# A nanobody against a DUF302 domain-containing protein

The target is a DUF302 domain-containing protein from Burkholderiaceae.

Target sequence: MTAQAQNTPHPARTQSLPSRHDFATTVARLKDALASRGLTLFADIDQSAAAEQAGTSLRPTRLFLFGNPKGGTPAMQANPHAAIELPLRAVVWEDDRGATHIDYQDAAGVLSGEYGLQPALVAPLATIRTLLEGVAGNA

Starting nanobody, numbered sequentially rather than by an antibody scheme: QVQLQESGGGLVQAGGSLRLSCAVSGISVSIAFMYWYRQAPGKQRELVAIIVDSGETAYADSAKGRFTISRDNTKNTVYLQMDNLKPEDTAVYYCNADLLGKDYWGQGTQVTVSS

In silico complex, binder last:
């Protein structure tokens, strides 16, 4: 593990997985896994390309918004303010040693803990962890 | 082949009770997220209750305090106990299973609550 990746803070809301694959392969595997599970990819935001266009630089960093309305709609029906936390999101990024990571939001924990939603109502949103572990090559 | 078969619907007077059953084959109810939905004529299907793989439950506001979802892993069956029924509970009730993003639906059972 690099010292920078190990010491960089992230909030409890964010989970981070090391990938066994390089950046490009991790991105391709993520898109394939989403399609295989019938999940809609709503956005693929290349933050590195955006930085270049703004006259600065960022190591490879891609933000994905994805989901299934069946999983998120009950949460938004129960508390409309929850809509700001959805759809699900994940970031594939490369550290200063060239290792690739997947960060994703603990949406079920955020919605139950911060929006007062019944844990079982939002528990289906937590299943994304297993999908992302497979993308990373760990499962 | 995954199959979900609902039963237990019927006609009941307001204030009465019914227990719906969903017999499942092809997958285990203990590893899937199991749902009850309902659809009244001319309306969209709406969530009623969830029981997740851990056994925890949740309910739509319209069902809280009156309906109880449960399962029997030995019989591979999910139940919906409906108490204090109201005419607005009249609908076709559907069992649904979600296993790893794949949805499976039953055919539905009619519940009619007379005033």
């Amino acid at each position: 593990m690099t010292a920078q990746a190990q010491n960089t803070p992230h909030p409890a809301r964010t989970q981070s997985l090391p990938s066994r694959h390089d950046f490009a392969t991790t991105v391709a595997r993520l898109k394939d896994a989403l399609a295989s599970r019938g999940l809609t990819l709503f956005a693929d935001i290349d933050q590195s390309a955006a930085a270049e266009q703004a006259g600065t630089s960022l190591r490879p960093t891609r933000l994905f918004l994805f989901g299934n309305p069946k999983g998120g709609t009950p949460a938004m029906q129960a508390n409309p303010h929850a809509a700001i936390e959805l759809p699900l999101r994940a970031v594939v990024w490369e550290d200063d040693r060239g290792a690739t990571h997947i960060d994703y939001q603990d949406a079920a924990g955020v919605l139950s803990g911060e929006y007062g939603l019944q844990p079982a109502l939002v528990a289906p949103l937590a299943t994304i962890r297993t999908l992302l572990e497979g993308v990373a090559g760990n499962a | 082949q995954v199959q979900l078969q609902e039963s237990g619907g019927g006609l009941v007077q307001a204030g009465g009770s019914l227990r719906l059953s969903c017999a499942v084959s092809g997958i285990s109810v203990s590893i899937a997220f199991m749902y009850w939905y309902r659809q009244a004529p001319g309306k969209q299907r709406e969530l009623v209750a969830i029981i997740v793989d851990s056994g925890e439950t949740a309910y739509a506001d319209s069902a809280k305090g009156r309906f109880t979802i449960s399962r029997d892993n030995t019989k591979n069956t999910v139940y919906l106990q409906m108490d204090n029924l109201k005419p607005e509970d009249t609908a076709v009730y559907y069992c649904n299973a979600d296993l790893l993003g794949k949805d499976y639906w039953g055919q539905g059972t009619q519940v009619t609550v007379s005033s």

All structures and binding effects described here are computational predictions, not measurements.

## The CDR2 edge and the surface around target K70

The first variant is Y59→S, at a CDR2 residue whose backbone hydrogen-bonds to target Q118. Predicted binding is essentially unchanged, and the starting design remains the current lead. Serine makes the same backbone bond, so the ring appears to add little.

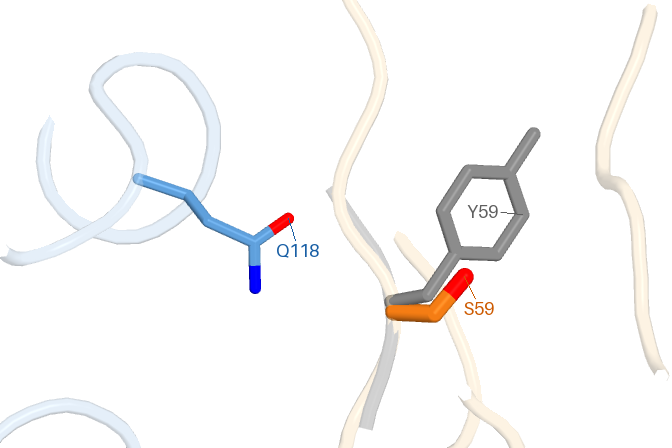
Y59→S beside target Q118, with the old side chain in gray, the new one in orange and the target in blue. Each close-up shows one of several predicted models, with close polar atoms joined by dashes; the text counts only contacts that most of the models share.

Next, Y35→W/D98→E/L100→I changes three residues that only graze the target: Y35 at K70 and P124, D98 at K70, and L100 at R37. Predicted binding is improved, and this becomes the current lead. W35 rests on target P124, E98 forms a salt bridge with target K70, and I100 lies against target R37, T130 and L131. The backbones of L99 and I100 now bond to target R37, and D103 and the G101 backbone to target N68, though N96 loses its hydrogen bond to the lysine. Glutamate's longer reach and a better-seated CDR3 are plausible reasons, but no single edit can take the credit.

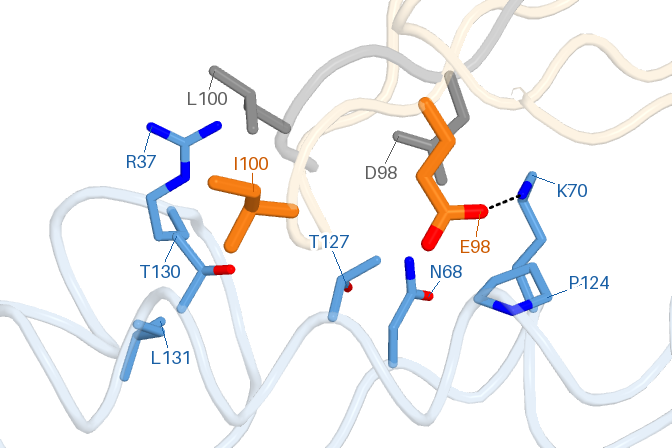
L100→I and D98→E among target R37, N68, K70, T130 and L131.

F33→V/T57→F/E98→K replaces a ring lying on target A123, P124 and T127, a threonine skimming Q118 and A120, and the glutamate paired with K70. The calculation strongly disfavors it and finds no reliable binding mode. Placing lysine opposite lysine is an obvious suspect, although valine would also cover less of the target helix.

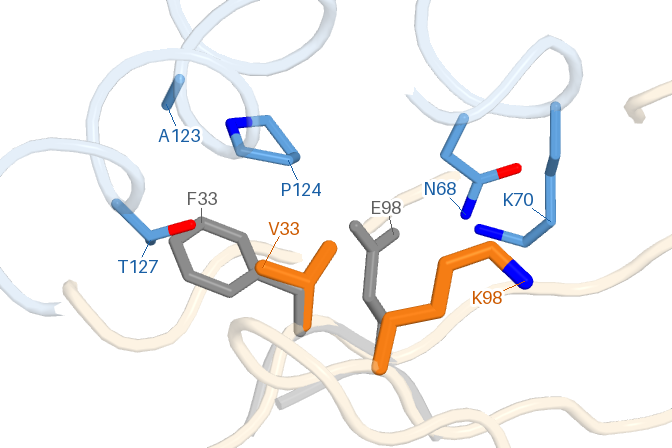
F33→V and E98→K laid onto the earlier pose, with target K70, A123, P124 and T127.

In Y59→E/L99→T/D103→S, the first two original residues bond through their backbones to target Q118 and R37, while D103 engages target N68 and K70. Predicted binding is sharply reduced, with no dependable complex to inspect. Serine cannot replace the aspartate's salt bridge, which may be part of the cost.

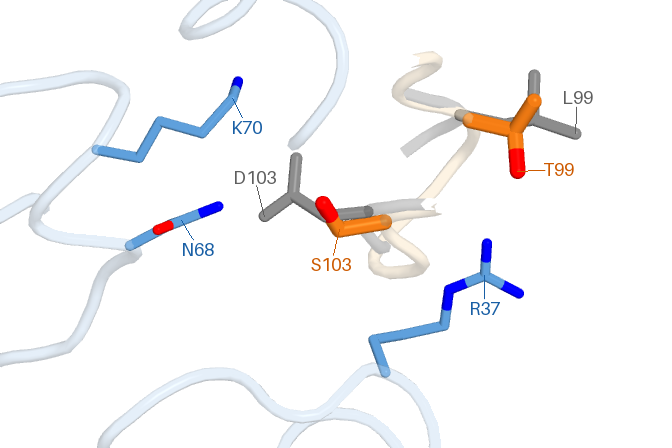
D103→S and L99→T superimposed on the earlier pose, near target R37, N68 and K70.

Y59→T/E98→Q alters the backbone partner of target Q118 and neutralizes one partner of target K70. The pair is predicted to be very harmful, leaving the nanobody's placement uncertain. Since position 59 accepted serine earlier, the lost charge is the likelier cause, though threonine is not tested alone.

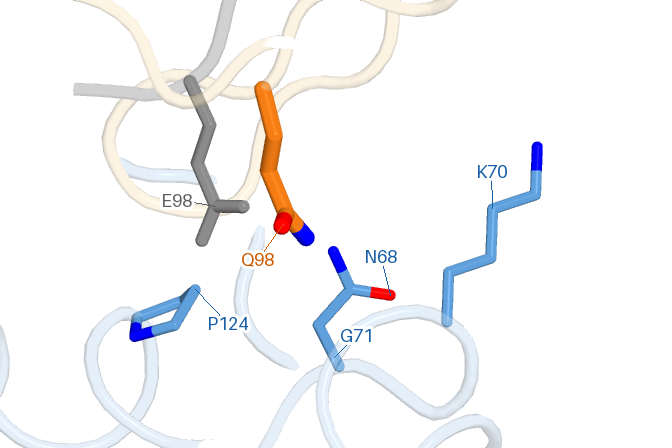
E98→Q with target N68, K70, G71 and P124.

## CDR1 and CDR3 across target P124 and K70

F33→L/W35→P removes both CDR1 rings that contact target P124, with F33 also spanning target A123 and T127. This is heavily disfavored, and no convincing pose emerges. Besides the loss of aromatic surface, proline may disturb the strand that carries position 35.

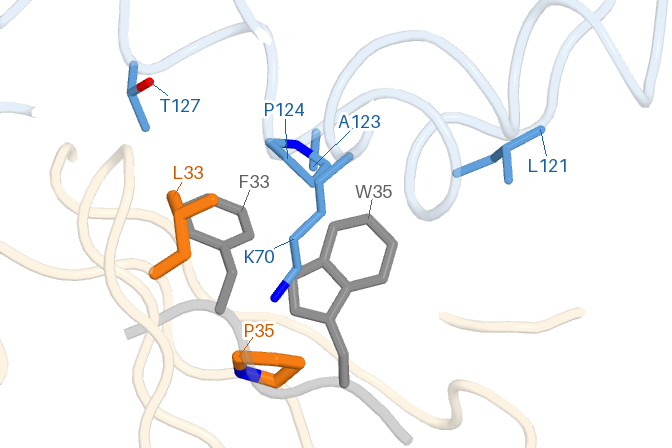
F33→L and W35→P facing target K70, L121, A123, P124 and T127.

E98→T/K102→D/D103→Y replaces both acids paired with target K70, along with a lysine resting on target R37. Predicted binding is greatly reduced, and the model cannot settle on a complex. An aspartate near the arginine might look attractive, but any benefit is probably outweighed by losing both salt bridges.

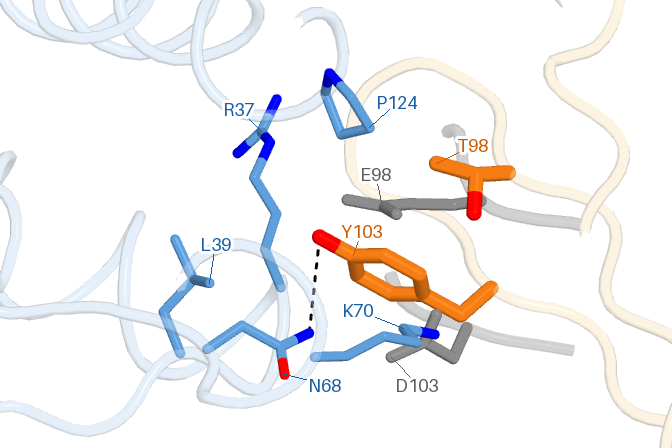
D103→Y and E98→T with target R37, L39, N68 and K70.

Y59→T/N96→E/G101→N edits two residues that make backbone bonds, Y59 to target Q118 and G101 to target N68, plus N96, which leans on target K70. The calculation strongly disfavors the combination and gives no trustworthy geometry. A third acid could crowd the charges around the lysine, but the edits cannot be separated.

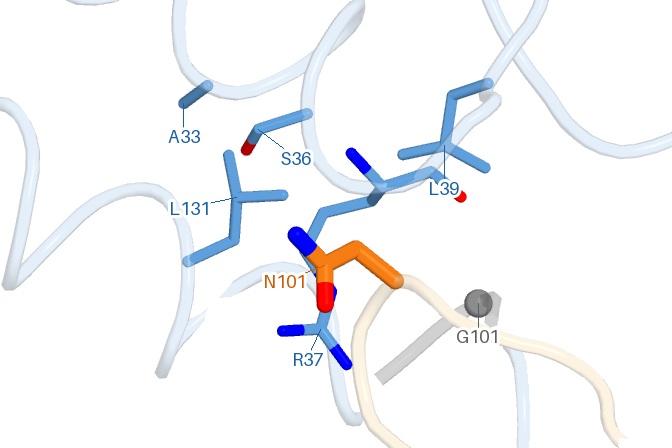
G101→N laid onto the earlier pose, near target S36, R37, L39 and L131.

W35→T/V52→L shrinks the residue on target P124 and enlarges the one on target A120. It is predicted to be very harmful, with no well-defined docking. A gap at position 35, crowding at 52, or both could be responsible.

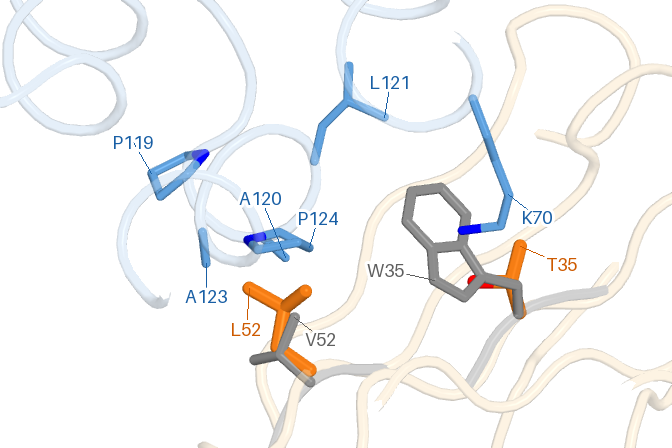
V52→L and W35→T placed on the earlier pose, with target K70, A120, L121 and P124.

## The nanobody's sheet face

I50→L swaps isomers at a CDR2 residue touching target P124. Predicted binding is about unchanged, so the edit is not kept. Leucine reaches both target L121 and P124, but A58 and Y59 lose their contacts with target Q118, and G101 its bond to target N68. The gain and losses may roughly cancel.

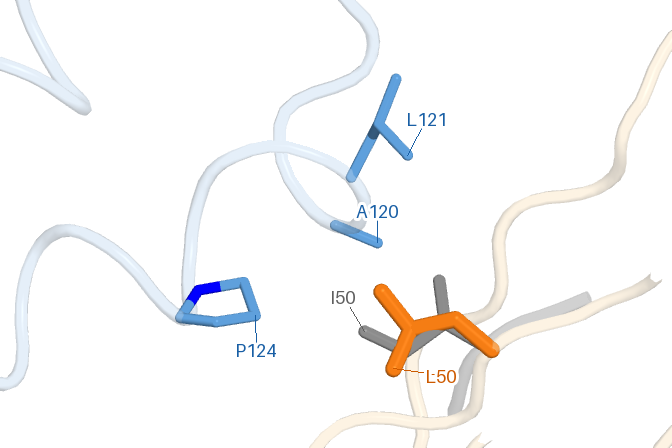
I50→L against target A120, L121 and P124.

N96→Y puts a large ring where asparagine sits against target K70. This edit alone greatly reduces predicted binding and leaves no credible pose. There is probably too little room for tyrosine among the side chains surrounding the lysine.

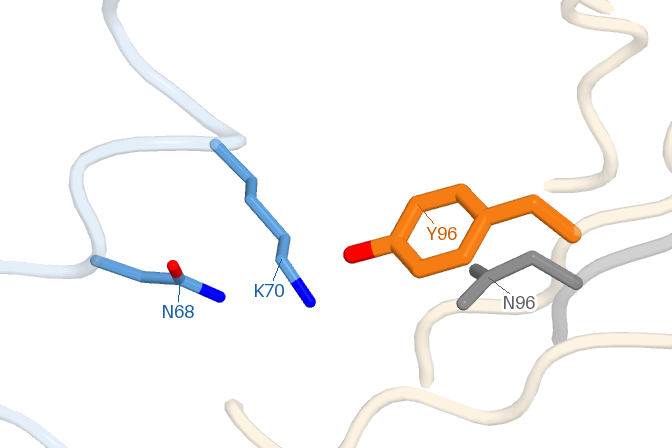
N96→Y beside target N68 and K70.

W35→R exchanges the indole on target P124 for a positive charge. The calculation disfavors it. Arginine ends up close to target K70, F33 loses contact with target A123, and the backbone bonds from L99 and I100 to target R37 disappear. Repulsion and lost packing may together shift the whole nanobody.

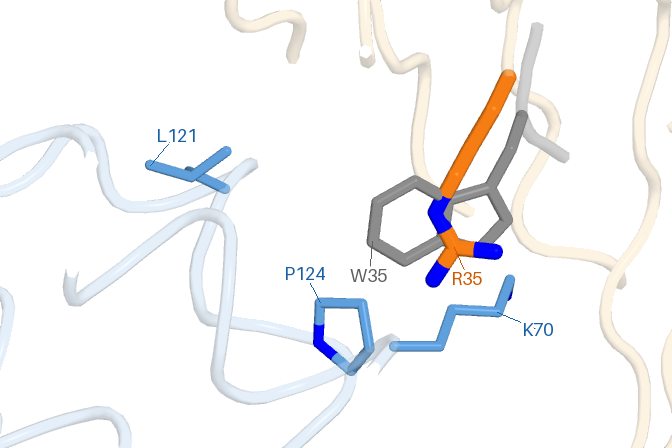
W35→R with target K70, L121 and P124.

V52→A/L99→I trims the side chain on target A120 and reshapes a residue whose backbone bonds to target R37. The pair is predicted to be helpful and is carried into the current lead. Both contacts persist, while I50 gains target A120 and I100 gains target T127. Alanine may allow a closer approach, or isoleucine may steady CDR3.

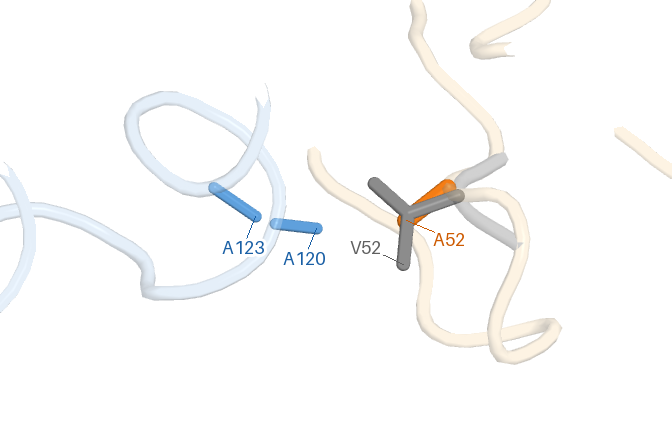
V52→A next to target A120 and A123.

## The CDR3 tip and its neighbors

I99→A shortens that isoleucine, which meets target R37 through a backbone bond. Predicted binding is reduced by a wide margin. Alanine makes no stable contact, I100 leaves target T130 and L131, and binder Y37 loses a hydrogen bond to the target K70 backbone, although W35 picks up target P74. The larger side chain probably helps shape the loop, so a residue that contacts only through its backbone is not necessarily free to change.

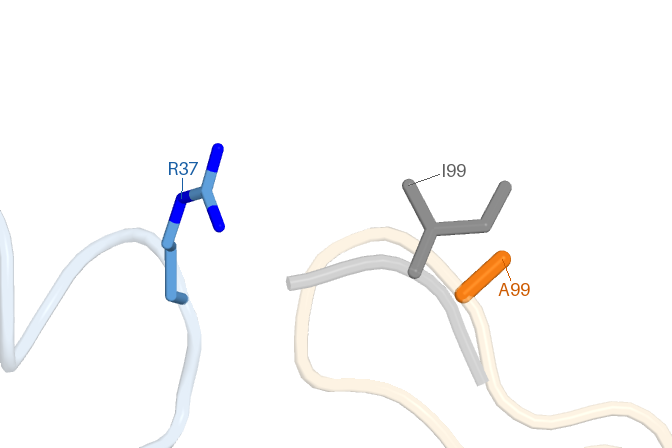
I99→A near target R37.

I50→E/G101→S changes the isoleucine on target A120 and P124 and the glycine bonded to target N68. The variant is strongly disfavored and cannot be placed with confidence. Burying a carboxylate against alanine and proline would be costly, though serine may contribute too.

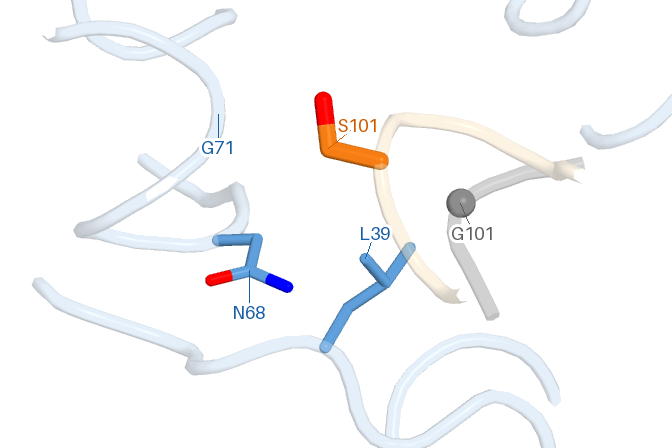
G101→S with target L39, N68 and G71.

G101→Q gives the same glycine, the backbone partner of target N68, a long polar side chain. The calculation favors it, making it the current lead. Glutamine lies against target L39 and L131 and hydrogen-bonds to target T127 and the P124 backbone. N96 regains its bond to target K70, while I99 loses its bond to target R37 and I100 its contact with T127. Glutamine seems long enough to cross the leucines and reach polar partners. Asparagine and serine may fall short, but both appear only alongside other edits.

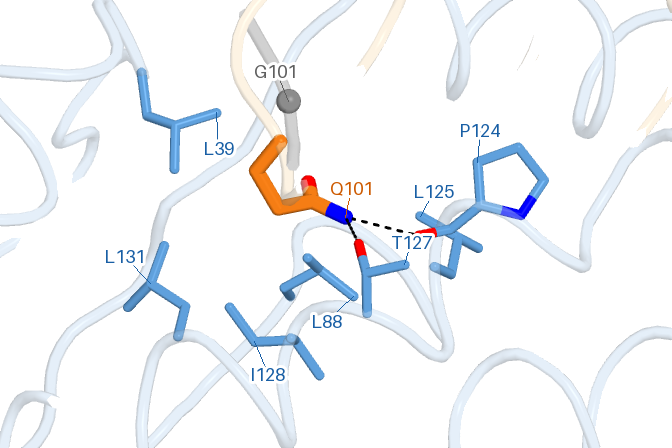
G101→Q among target L39, L88, P124, T127, I128 and L131.

W35→R/I99→Y replaces a tryptophan now touching target K70, L121 and P124, and an isoleucine that only brushes target R37. The result is predicted to be very harmful. Neither new side chain makes more than glancing contact, and target K70 loses its packing with binder Y37, its hydrogen bond to N96 and its salt bridge to E98. Arginine was already disfavored alone and probably disturbs this cluster; tyrosine's share is unknown.

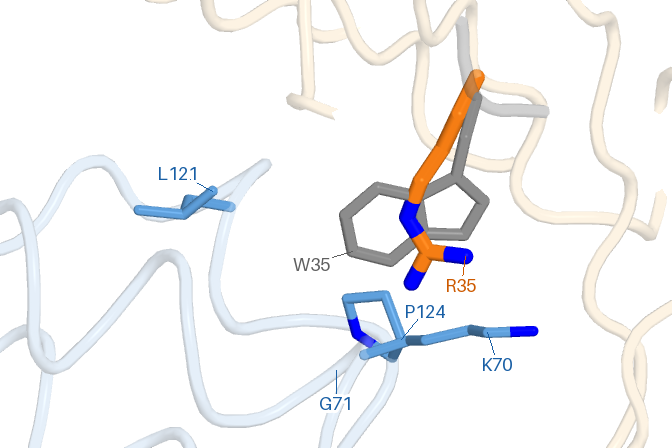
W35→R beside target K70, G71, L121 and P124.

## The interface as a whole

The best design carries Y35→W/V52→A/D98→E/L99→I/L100→I/G101→Q, and its predicted binding is greatly improved over the start, with a confidently modelled interface.

Final sequence: QVQLQESGGGLVQAGGSLRLSCAVSGISVSIAFMWWYRQAPGKQRELVAIIADSGETAYADSAKGRFTISRDNTKNTVYLQMDNLKPEDTAVYYCNAEIIQKDYWGQGTQVTVSS

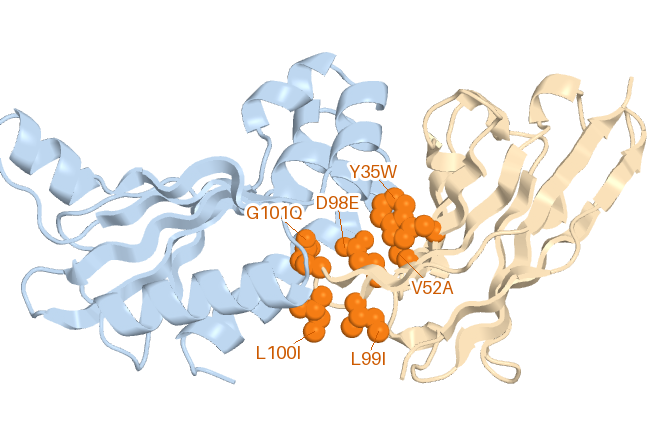
The final complex, with the target in pale blue, the nanobody in pale orange and the side chains that differ from the start as orange spheres.

The predictions favor a binder that surrounds target K70. E98 and D103 supply negative charge, a compact N96 adds a hydrogen bond, and W35, Y37 and W105 provide aromatic walls. Every variant that removes either acid's charge is strongly disfavored, although each also carries other edits.

Along the target helix from A120 to T127, the preferred partners are nonpolar: rings at binder positions 33 and 35, isoleucine or leucine at 50, and a small residue at 52. At the CDR3 tip, the calculation favors a sizeable aliphatic residue at 99, isoleucine at 100 against target R37, T130 and L131, and glutamine at 101 reaching target T127. Binder position 59 contacts through its backbone and tolerates serine.

The clearest things to avoid, according to single-edit predictions, are arginine at 35, tyrosine at 96 and alanine at 99. With less certainty, the combined edits also argue against charge at 50 and against stripping the CDR1 rings.